Researcher: The target is a DUF3127 domain-containing protein from the Bacteroidota/Chlorobiota group.

Target sequence: MANAFDITGTIQAIMDTTQVTDTFKKREFVLEIADGNYPQSIKFQVTQDRTALLDNYKLGNQVKVTFNLKGRQFQRKDGTVDYWLNLECWRIESVQAGGPDTGTTDYSQIQPAVAGNISDDLEDLPF

Starting minibinder: SFHMTKSNFYFLMQQFAEPQQEFQRLARQGASREEIRQAFRRFADEKDFSDNEAEQMFRHFVKEFLQ

Folding the sequences together gives this model.
């Protein structure tokens, strides 16, 4: 996937699922991502069936998210162009608690992420 | 001027879920197409979208949800 990226962060917020239309739903979440002395709070979005992936996680969990960059331009009233960006997440994995750098056991890291893995197989379809 | 594709419409719908839920509510309640067009116009005014963008968003909405 040429437009697929991943990053590790700590879940800072999980919003409720929003049913936008009868056939489209989305759910937003925020990761805190380390960036030297200035951690970043970055909003990601999951859609459709993937909204349920976040049911397996809690605030403070360390996760690796895999996502696409999605964006579009639009025209403002003054005729100038502006741009929107979404970070559309399609895989969430617990970070392995394999070292002493985690001071508290994260219960979501103990739970198998099997349901998320099944959804990841469907991402390779041409849709 | 600027042409809105179906893909652009769906992207904007995802960005502005609360207004889209309102447009969907108006449609389910049997609001006229002109009432819904005016709702798109008010939203576009609030977000600084051009009148052309507002009209194209409305036309896509009609095509996708009010056929």
């Amino acid at each position: 996937m040429a437009n697929a990226f991943d990053i590790t962060g700590t879940i800072q917020a999980i919003m409720d699922t929003t049913q936008v239309t009868d056939t489209f739903k989305k759910r937003e979440f925020v990761l805190e991502i380390a960036d030297g002395n200035y951690p970043q709070s970055i909003k990601f979005q999951v859609t459709q069936d993937r909204t349920a992936l976040l049911d397996n996680y809690k605030l403070g969990n360390q996760v690796k998210v895999t996502f696409n960059l999605k964006g579009r331009q639009f025209q403002r009233k003054d005729g100038t162009v502006d741009y929107w960006l979404n970070l559309e997440c399609w895989r969430i994995e617990s970070v392995q608690a394999g070292g002493p750098d985690t001071g508290t056991t994260d219960y979501s890291q103990i739970q198998p992420a099997v349901a998320g893995n099944i959804s990841d197989d469907l991402e390779d379809l041409p849709f | 001027s600027f042409h809105m594709t179906k893909s652009n419409f769906y992207f904007l719908m995802q960005q502005f879920a609360e207004p889209q839920q309102e447009f969907q509510r108006l449609a389910r309640q049997g609001a006229s197409r002109e009432e819904i067009r005016q709702a798109f116009r008010r939203f576009a005014d609030e977000k600084d979208f051009s009148d052309n963008e507002a009209e194209q968003m409305f036309r896509h909405f009609v095509k996708e949800f009010l056929q």

Modeller: Every structure and binding verdict here is computed, not measured.

Researcher: What's the effect on binding of mutating the binder's Gln14 to Met, Gln20 to Phe and Ser50 to His?

Modeller: Strongly positive, as predicted, and this becomes the running best. The starting design has no reliable placement on the target. Now Met14, in helix 1, rests against target Phe24, Gln45, Thr47 and Glu88, and its backbone hydrogen-bonds to target Lys26. His50 pairs backbones with target Gln75, while Phe20 only grazes target Val20. Flexible, nonpolar methionine plausibly suits this strand surface, but no single mutation can take the credit.

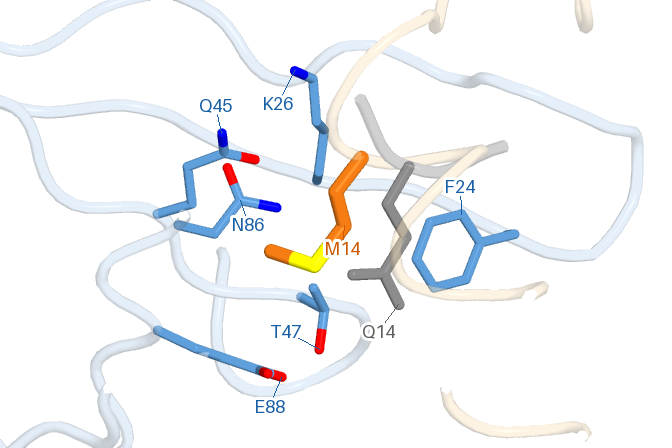
Gln14 to Met, with the old side chain gray, the new one orange and target residues, including Phe24, Gln45 and Thr47, blue. Throughout, dashed lines are the polar contacts of just the one model drawn; a bond that most other predictions lack is treated as absent in the text.

Researcher: Keeping those three, are Phe16 to Trp, Gln21 to Met and Gln24 to Arg a help, a hindrance or neither?

Modeller: A predicted hindrance. Position 16 still meets target Trp84, but the glutamines' hydrogen bonds to the target backbone at Gln19 and Asp22 disappear, as does binder Arg28's salt bridge to that aspartate. Losing these polar links may outweigh Met21's added contact with target Thr18.

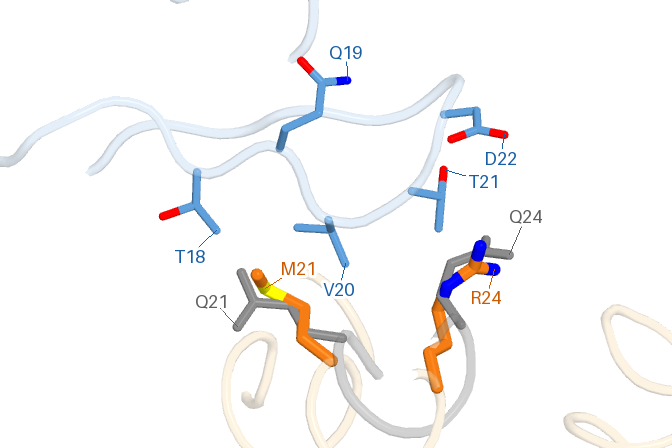
Gln21 to Met and Gln24 to Arg beside target Thr18 through Asp22.

Researcher: Can I order Gln15 to Met, Ala17 to Gly and Glu53 to Arg without losing binding?

Modeller: No, predicted binding drops sharply, and the binder has no dependable position. In the running best, Gln15 hydrogen-bonds to target Leu85 and Asn86, Ala17 touches target Val20, and Glu53 forms a salt bridge with target Arg72. Reversing that charge could cause repulsion, and glycine could loosen helix 2.

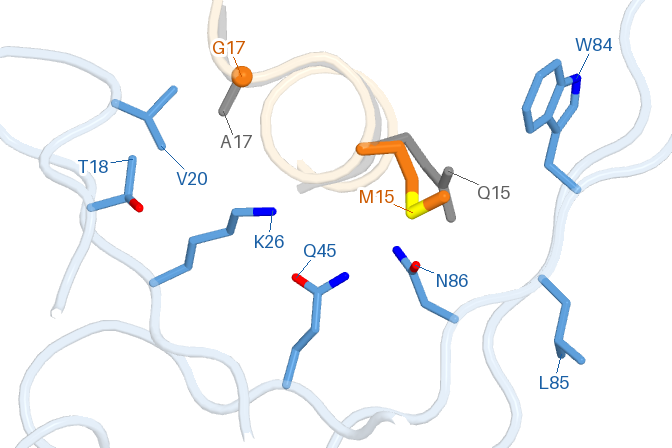
Gln15 to Met and Ala17 to Gly, overlaid on the earlier pose, near target Val20, Leu85 and Asn86.

Researcher: What's the effect of Phe11 to Thr with Phe49 to Asp?

Modeller: Strongly negative in the prediction, with no convincing complex. Phe11 normally lies against target Lys70 to Arg72 and Trp84 to Asn86, while Phe49, in a loop, meets target Phe74. Small polar side chains probably cannot replace those rings.

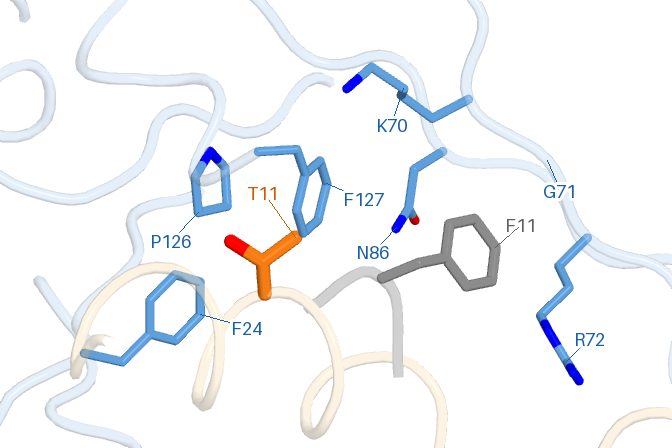
Phe11 to Thr, overlaid on the earlier pose, near target Lys70, Gly71, Arg72 and Asn86.

Researcher: Your verdict on Tyr10 to Met with Phe16 to Leu?

Modeller: A hindrance to modelled binding. Position 10 keeps touching target Phe24, and position 16 target Trp84, but binder Leu12 shifts from target Phe74 to Trp84. The aromatic originals may fit better, though the contacts offer no clear explanation.

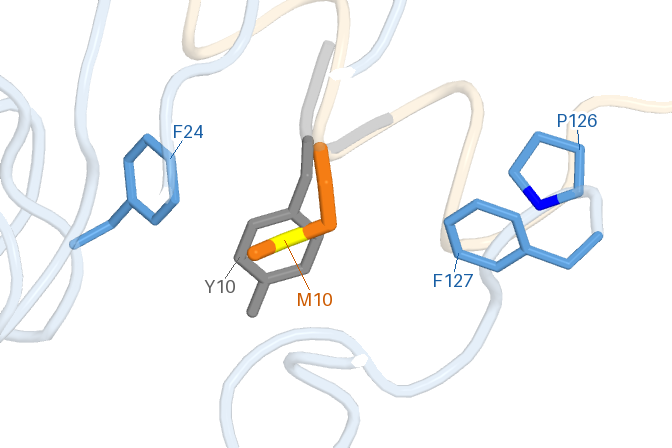
Tyr10 to Met near target Phe24, Pro126 and Phe127.

Researcher: Can I safely order Phe11 to Leu with Phe16 to Asp?

Modeller: No, binding is expected to drop. Leu11 still reaches target Lys70 to Arg72 and Asn86, but loses target Trp84 and Leu85. Asp16 also gives up Trp84, leaving it without a stable partner. Binder Leu12 and Phe49 pick up that tryptophan, apparently without making up the loss.

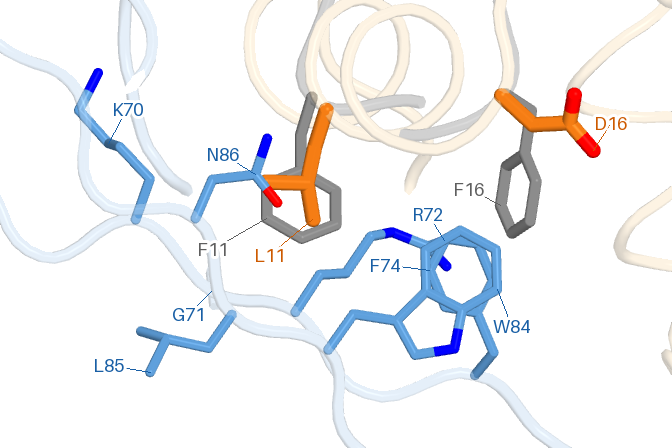
Phe11 to Leu and Phe16 to Asp near target Arg72, Trp84 and Leu85.

Researcher: What's the effect of Phe11 to Gly, Phe16 to Leu and Gln24 to Arg?

Modeller: Predicted to be very negative, with no settled binding position. Glycine removes the whole ring that spans target Lys70 to Arg72 and Trp84 to Asn86, probably leaving a gap. The other two mutations alter residues touching target Trp84, Thr21 and Asp22, so they may contribute.

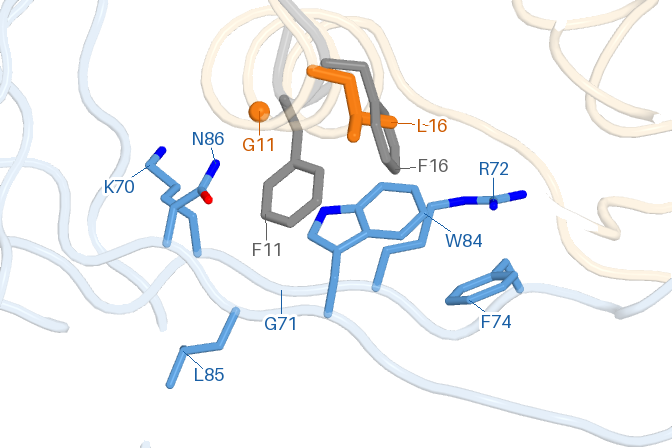
Phe11 to Gly and Phe16 to Leu near target Gly71, Phe74 and Trp84.

Researcher: Do Ser7 to Val, Met13 to Phe and Asp48 to Glu help or hinder?

Modeller: They greatly hinder predicted binding. Beforehand, Ser7 touches target Phe127, Met13 meets target Phe24, and Asp48 pairs backbones with target Lys77. Afterwards the binder cannot be placed reliably, so the contacts don't reveal which mutation matters.

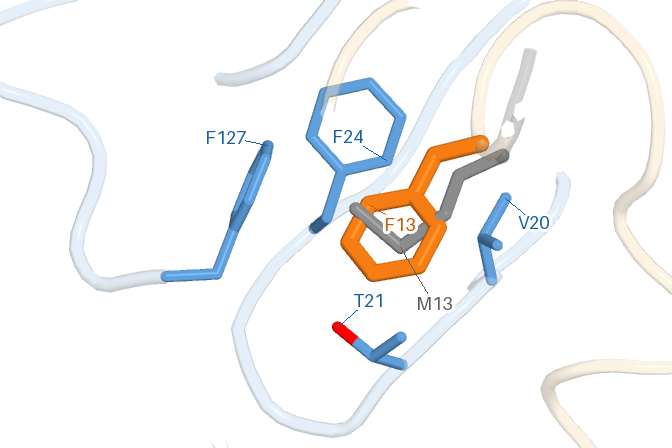
Met13 to Phe near target Val20, Thr21 and Phe24.

Researcher: Can I order Ser1 to Thr, Asn8 to Ser and Tyr10 to Arg without worry?

Modeller: Yes, binding is predicted to hold steady, though the running best stays unchanged. Position 1 has no lasting contact either way, and Ser8 preserves asparagine's hydrogen bond to target Arg72. Arg10 stays against target Phe24, adding a hydrogen bond to target Thr47 and a salt bridge to target Glu88. Why these bring no net gain is unclear.

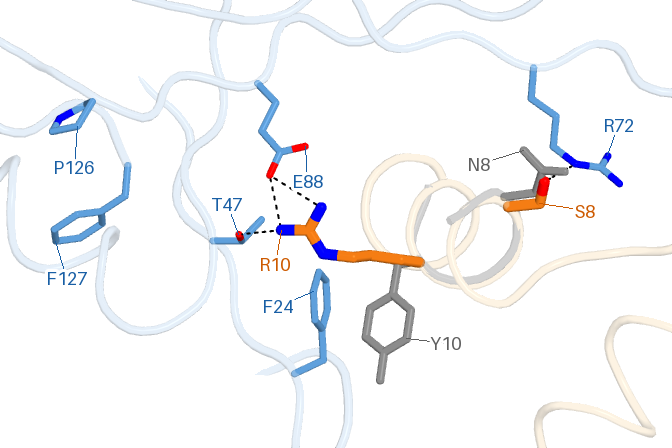
Tyr10 to Arg and Asn8 to Ser near target Phe24, Thr47, Arg72 and Glu88.

Researcher: What's the effect of Leu12 to Lys alone?

Modeller: Strongly negative, with no trustworthy complex predicted. Leu12 sits against target Phe74. Burying a charged amine there would mean stripping away its water, which probably explains the preference for leucine.

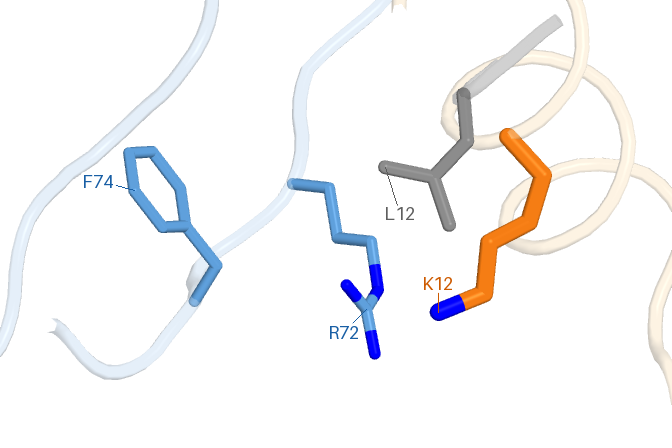
Leu12 to Lys near target Arg72 and Phe74.

Researcher: Is Tyr10 to Phe a help or a hindrance?

Modeller: Neither, really, by the prediction. Contact with target Phe24 becomes marginal, while binder Phe49 gains target Trp84. The tyrosine hydroxyl seems dispensable.

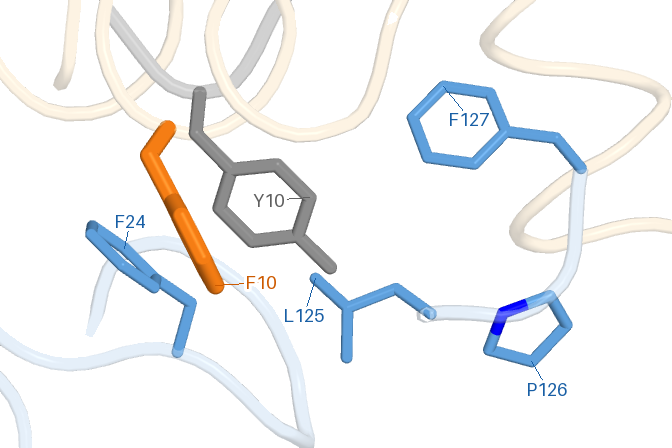
Tyr10 to Phe near target Phe24 and Leu125 through Phe127.

Researcher: Can I order Ser7 to Phe without losing binding?

Modeller: Yes, modelled binding stays about level, so the running best stands. Serine touches target Phe127, whereas the ring finds no consistent partner. Hydrophobic bulk seems to offer nothing here.

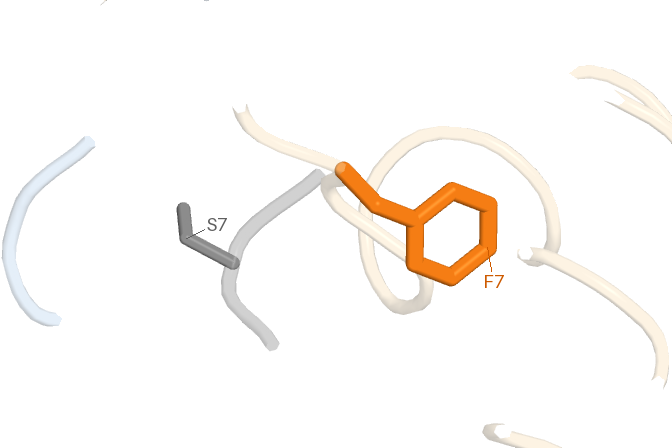
Ser7 to Phe, with the old binder overlaid on the new pose and no target residue close enough to draw.

Researcher: And the effect of Ser7 to Glu?

Modeller: Positive, as a prediction, making this the running best. Position 7 trades its contact with target Phe127 for a salt bridge with target Lys70. Binder Phe49 also gains target Trp84, but that happens in neutral designs too, so charge pairing is the likelier reason.

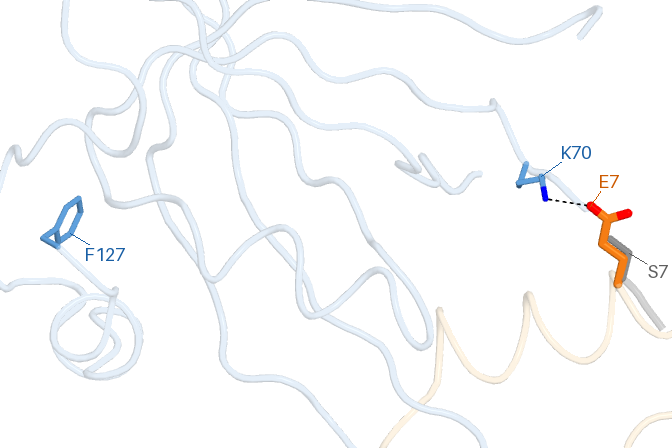
Ser7 to Glu near target Lys70 and Phe127.

Researcher: With Glu7 carried forward, what's your verdict on Asp45 to Glu?

Modeller: Neither help nor hindrance is predicted, and it isn't kept. Either acid reaches from helix 3 to form a salt bridge with target Lys77, whose flexible side chain presumably accommodates both lengths.

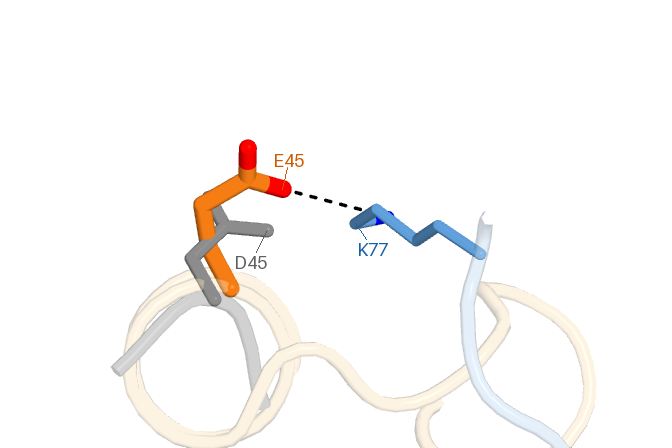
Asp45 to Glu beside target Lys77.

Researcher: Can I order Met13 to Phe with Phe49 to Tyr without concern?

Modeller: No, expect weaker binding. Phe13 keeps target Val20 and Phe24 and adds Thr21. Tyr49 stays on target Phe74 and hydrogen-bonds to target Asp82 and Trp84, but loses its packing against that tryptophan and its backbone bond to target Lys77. Binder Asp48 also ends up near the like-charged target Asp78. Disturbing this loop may cost more than the new bonds return.

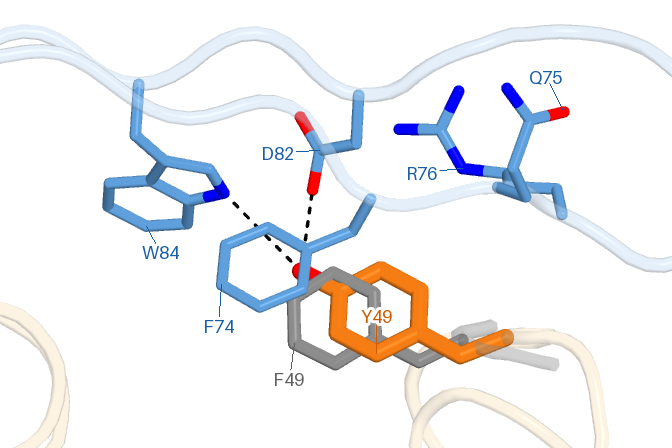
Phe49 to Tyr near target Phe74, Asp82 and Trp84.

Researcher: What's the effect of Phe20 to His with Gln21 to Phe?

Modeller: Very negative, as computed, leaving the binder's placement uncertain. Phe20 only brushes target Val20 and Thr21, but Gln21 rests on that valine and hydrogen-bonds to the backbone of target Gln19. A phenyl ring cannot make that bond, which may be part of the problem.

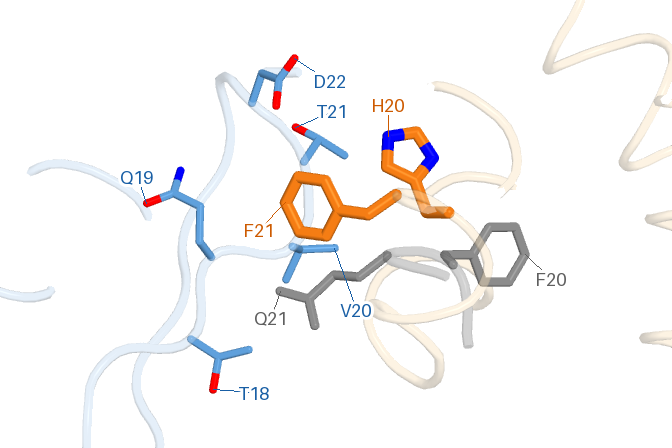
Gln21 to Phe and Phe20 to His beside target Thr18 through Asp22.

Researcher: Your verdict on Tyr10 to Arg with Met13 to Leu?

Modeller: A predicted help, and both join the running best. Arg10 retains target Phe24 and adds a hydrogen bond to target Thr47 and a salt bridge to target Glu88, despite the positive target Lys70 nearby. Leu13 covers target Val20 and Phe24 just as methionine does, while binder Phe16 and Met57 gain target Phe74. Arg10 also appears in a neutral design, so the benefit may depend on Leu13 or Glu7.

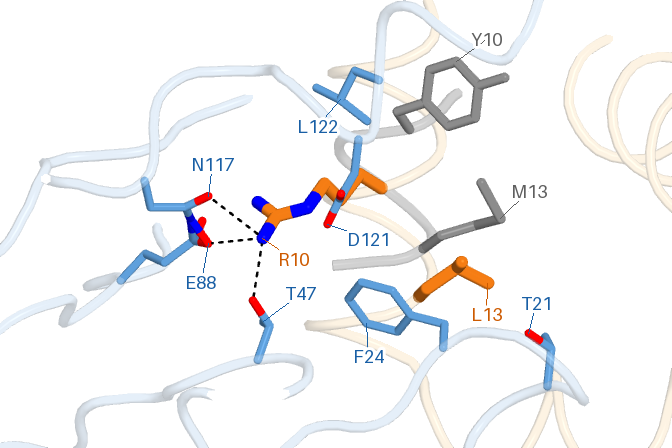
Met13 to Leu and Tyr10 to Arg near target Phe24, Thr47 and Glu88.

Researcher: On that background, can I order Asn8 to Tyr, Gln21 to Trp and Phe65 to Tyr without losing binding?

Modeller: No, predicted binding falls steeply, and no credible arrangement emerges. Asn8 normally touches target Arg72, Gln21 bonds to target Gln19, and Phe65 meets target Thr21. All three replacements are larger, so crowding is plausible, as is the loss of Gln21's bond.

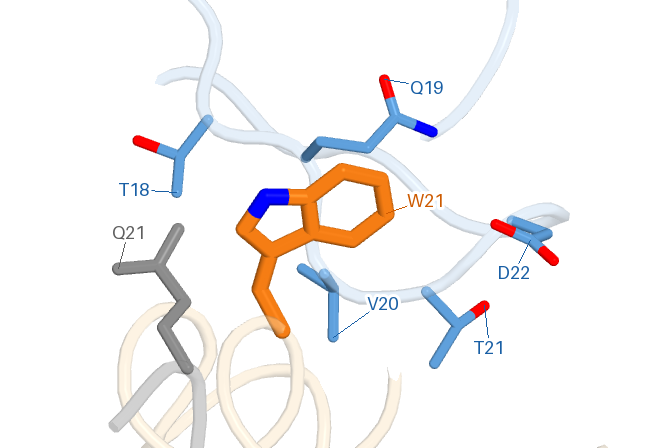
Gln21 to Trp beside target Thr18 through Asp22.

Researcher: What's the effect of Met4 to Ile with Phe65 to Ala?

Modeller: Strongly negative for predicted binding. Position 4 still skims target Arg72 and position 65 still meets target Thr21, so local contacts don't explain it. Elsewhere, binder Phe49 and Glu53 lose hydrogen bonds to target Lys77 and Gln75, respectively. Removing a large ring from helix 4 might shift the binder's helices.

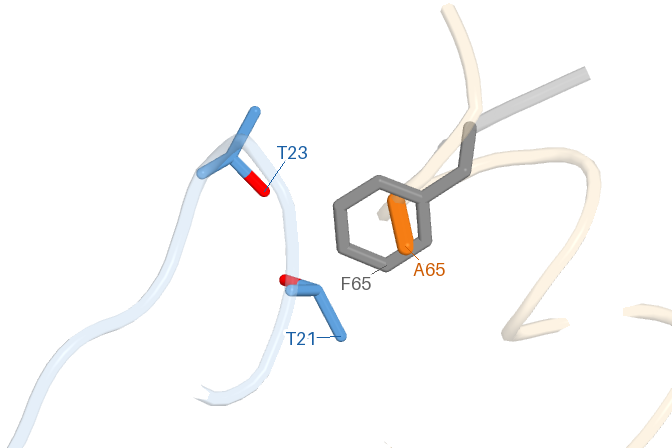
Phe65 to Ala near target Thr21 and Thr23, with the old binder overlaid on the new pose.

Researcher: Which design is best overall?

Modeller: The one carrying Ser7 to Glu, Tyr10 to Arg, Met13 to Leu, Gln14 to Met, Gln20 to Phe and Ser50 to His. Its interface is confidently modelled, and its predicted binding is far better than the start's.

Final sequence: SFHMTKENFRFLLMQFAEPFQEFQRLARQGASREEIRQAFRRFADEKDFHDNEAEQMFRHFVKEFLQ

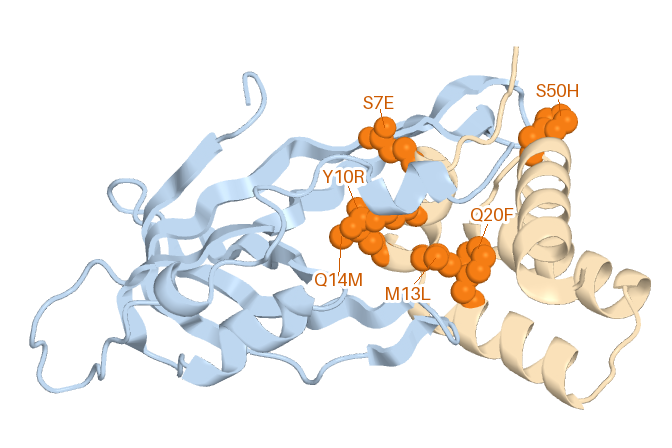
The whole final complex, with the target pale blue, the binder pale orange and side chains that differ from the start as orange spheres.

Researcher: So what does this target want from a binder?

Modeller: The predictions favor a nonpolar centre built on helix 1. Binder Phe11 spans the target strands around Gly71 and Leu85, while Leu13 and Met14 cover target Phe24. Binder Leu12, Phe16 and Phe49 gather on the aromatic patch formed by target Phe74 and Trp84.

Around that centre, they favor complementary charges: acids at binder positions 7, 45 and 53 for target Lys70, Lys77 and Arg72, and arginines at 10 and 28 for target Glu88 and Asp22. They also favor glutamines at binder positions 21 and 24 to bond with the target backbone, and a loop at 48 to 50 that pairs backbones with target Lys77 and Gln75.

They argue against lysine at binder position 12. Designs that shrink binder Phe11 or Phe65, replace Phe16, Phe49, Gln21 or Gln24, or reverse Glu53's charge are also predicted to bind worse, although each of those warnings rests on several mutations made together.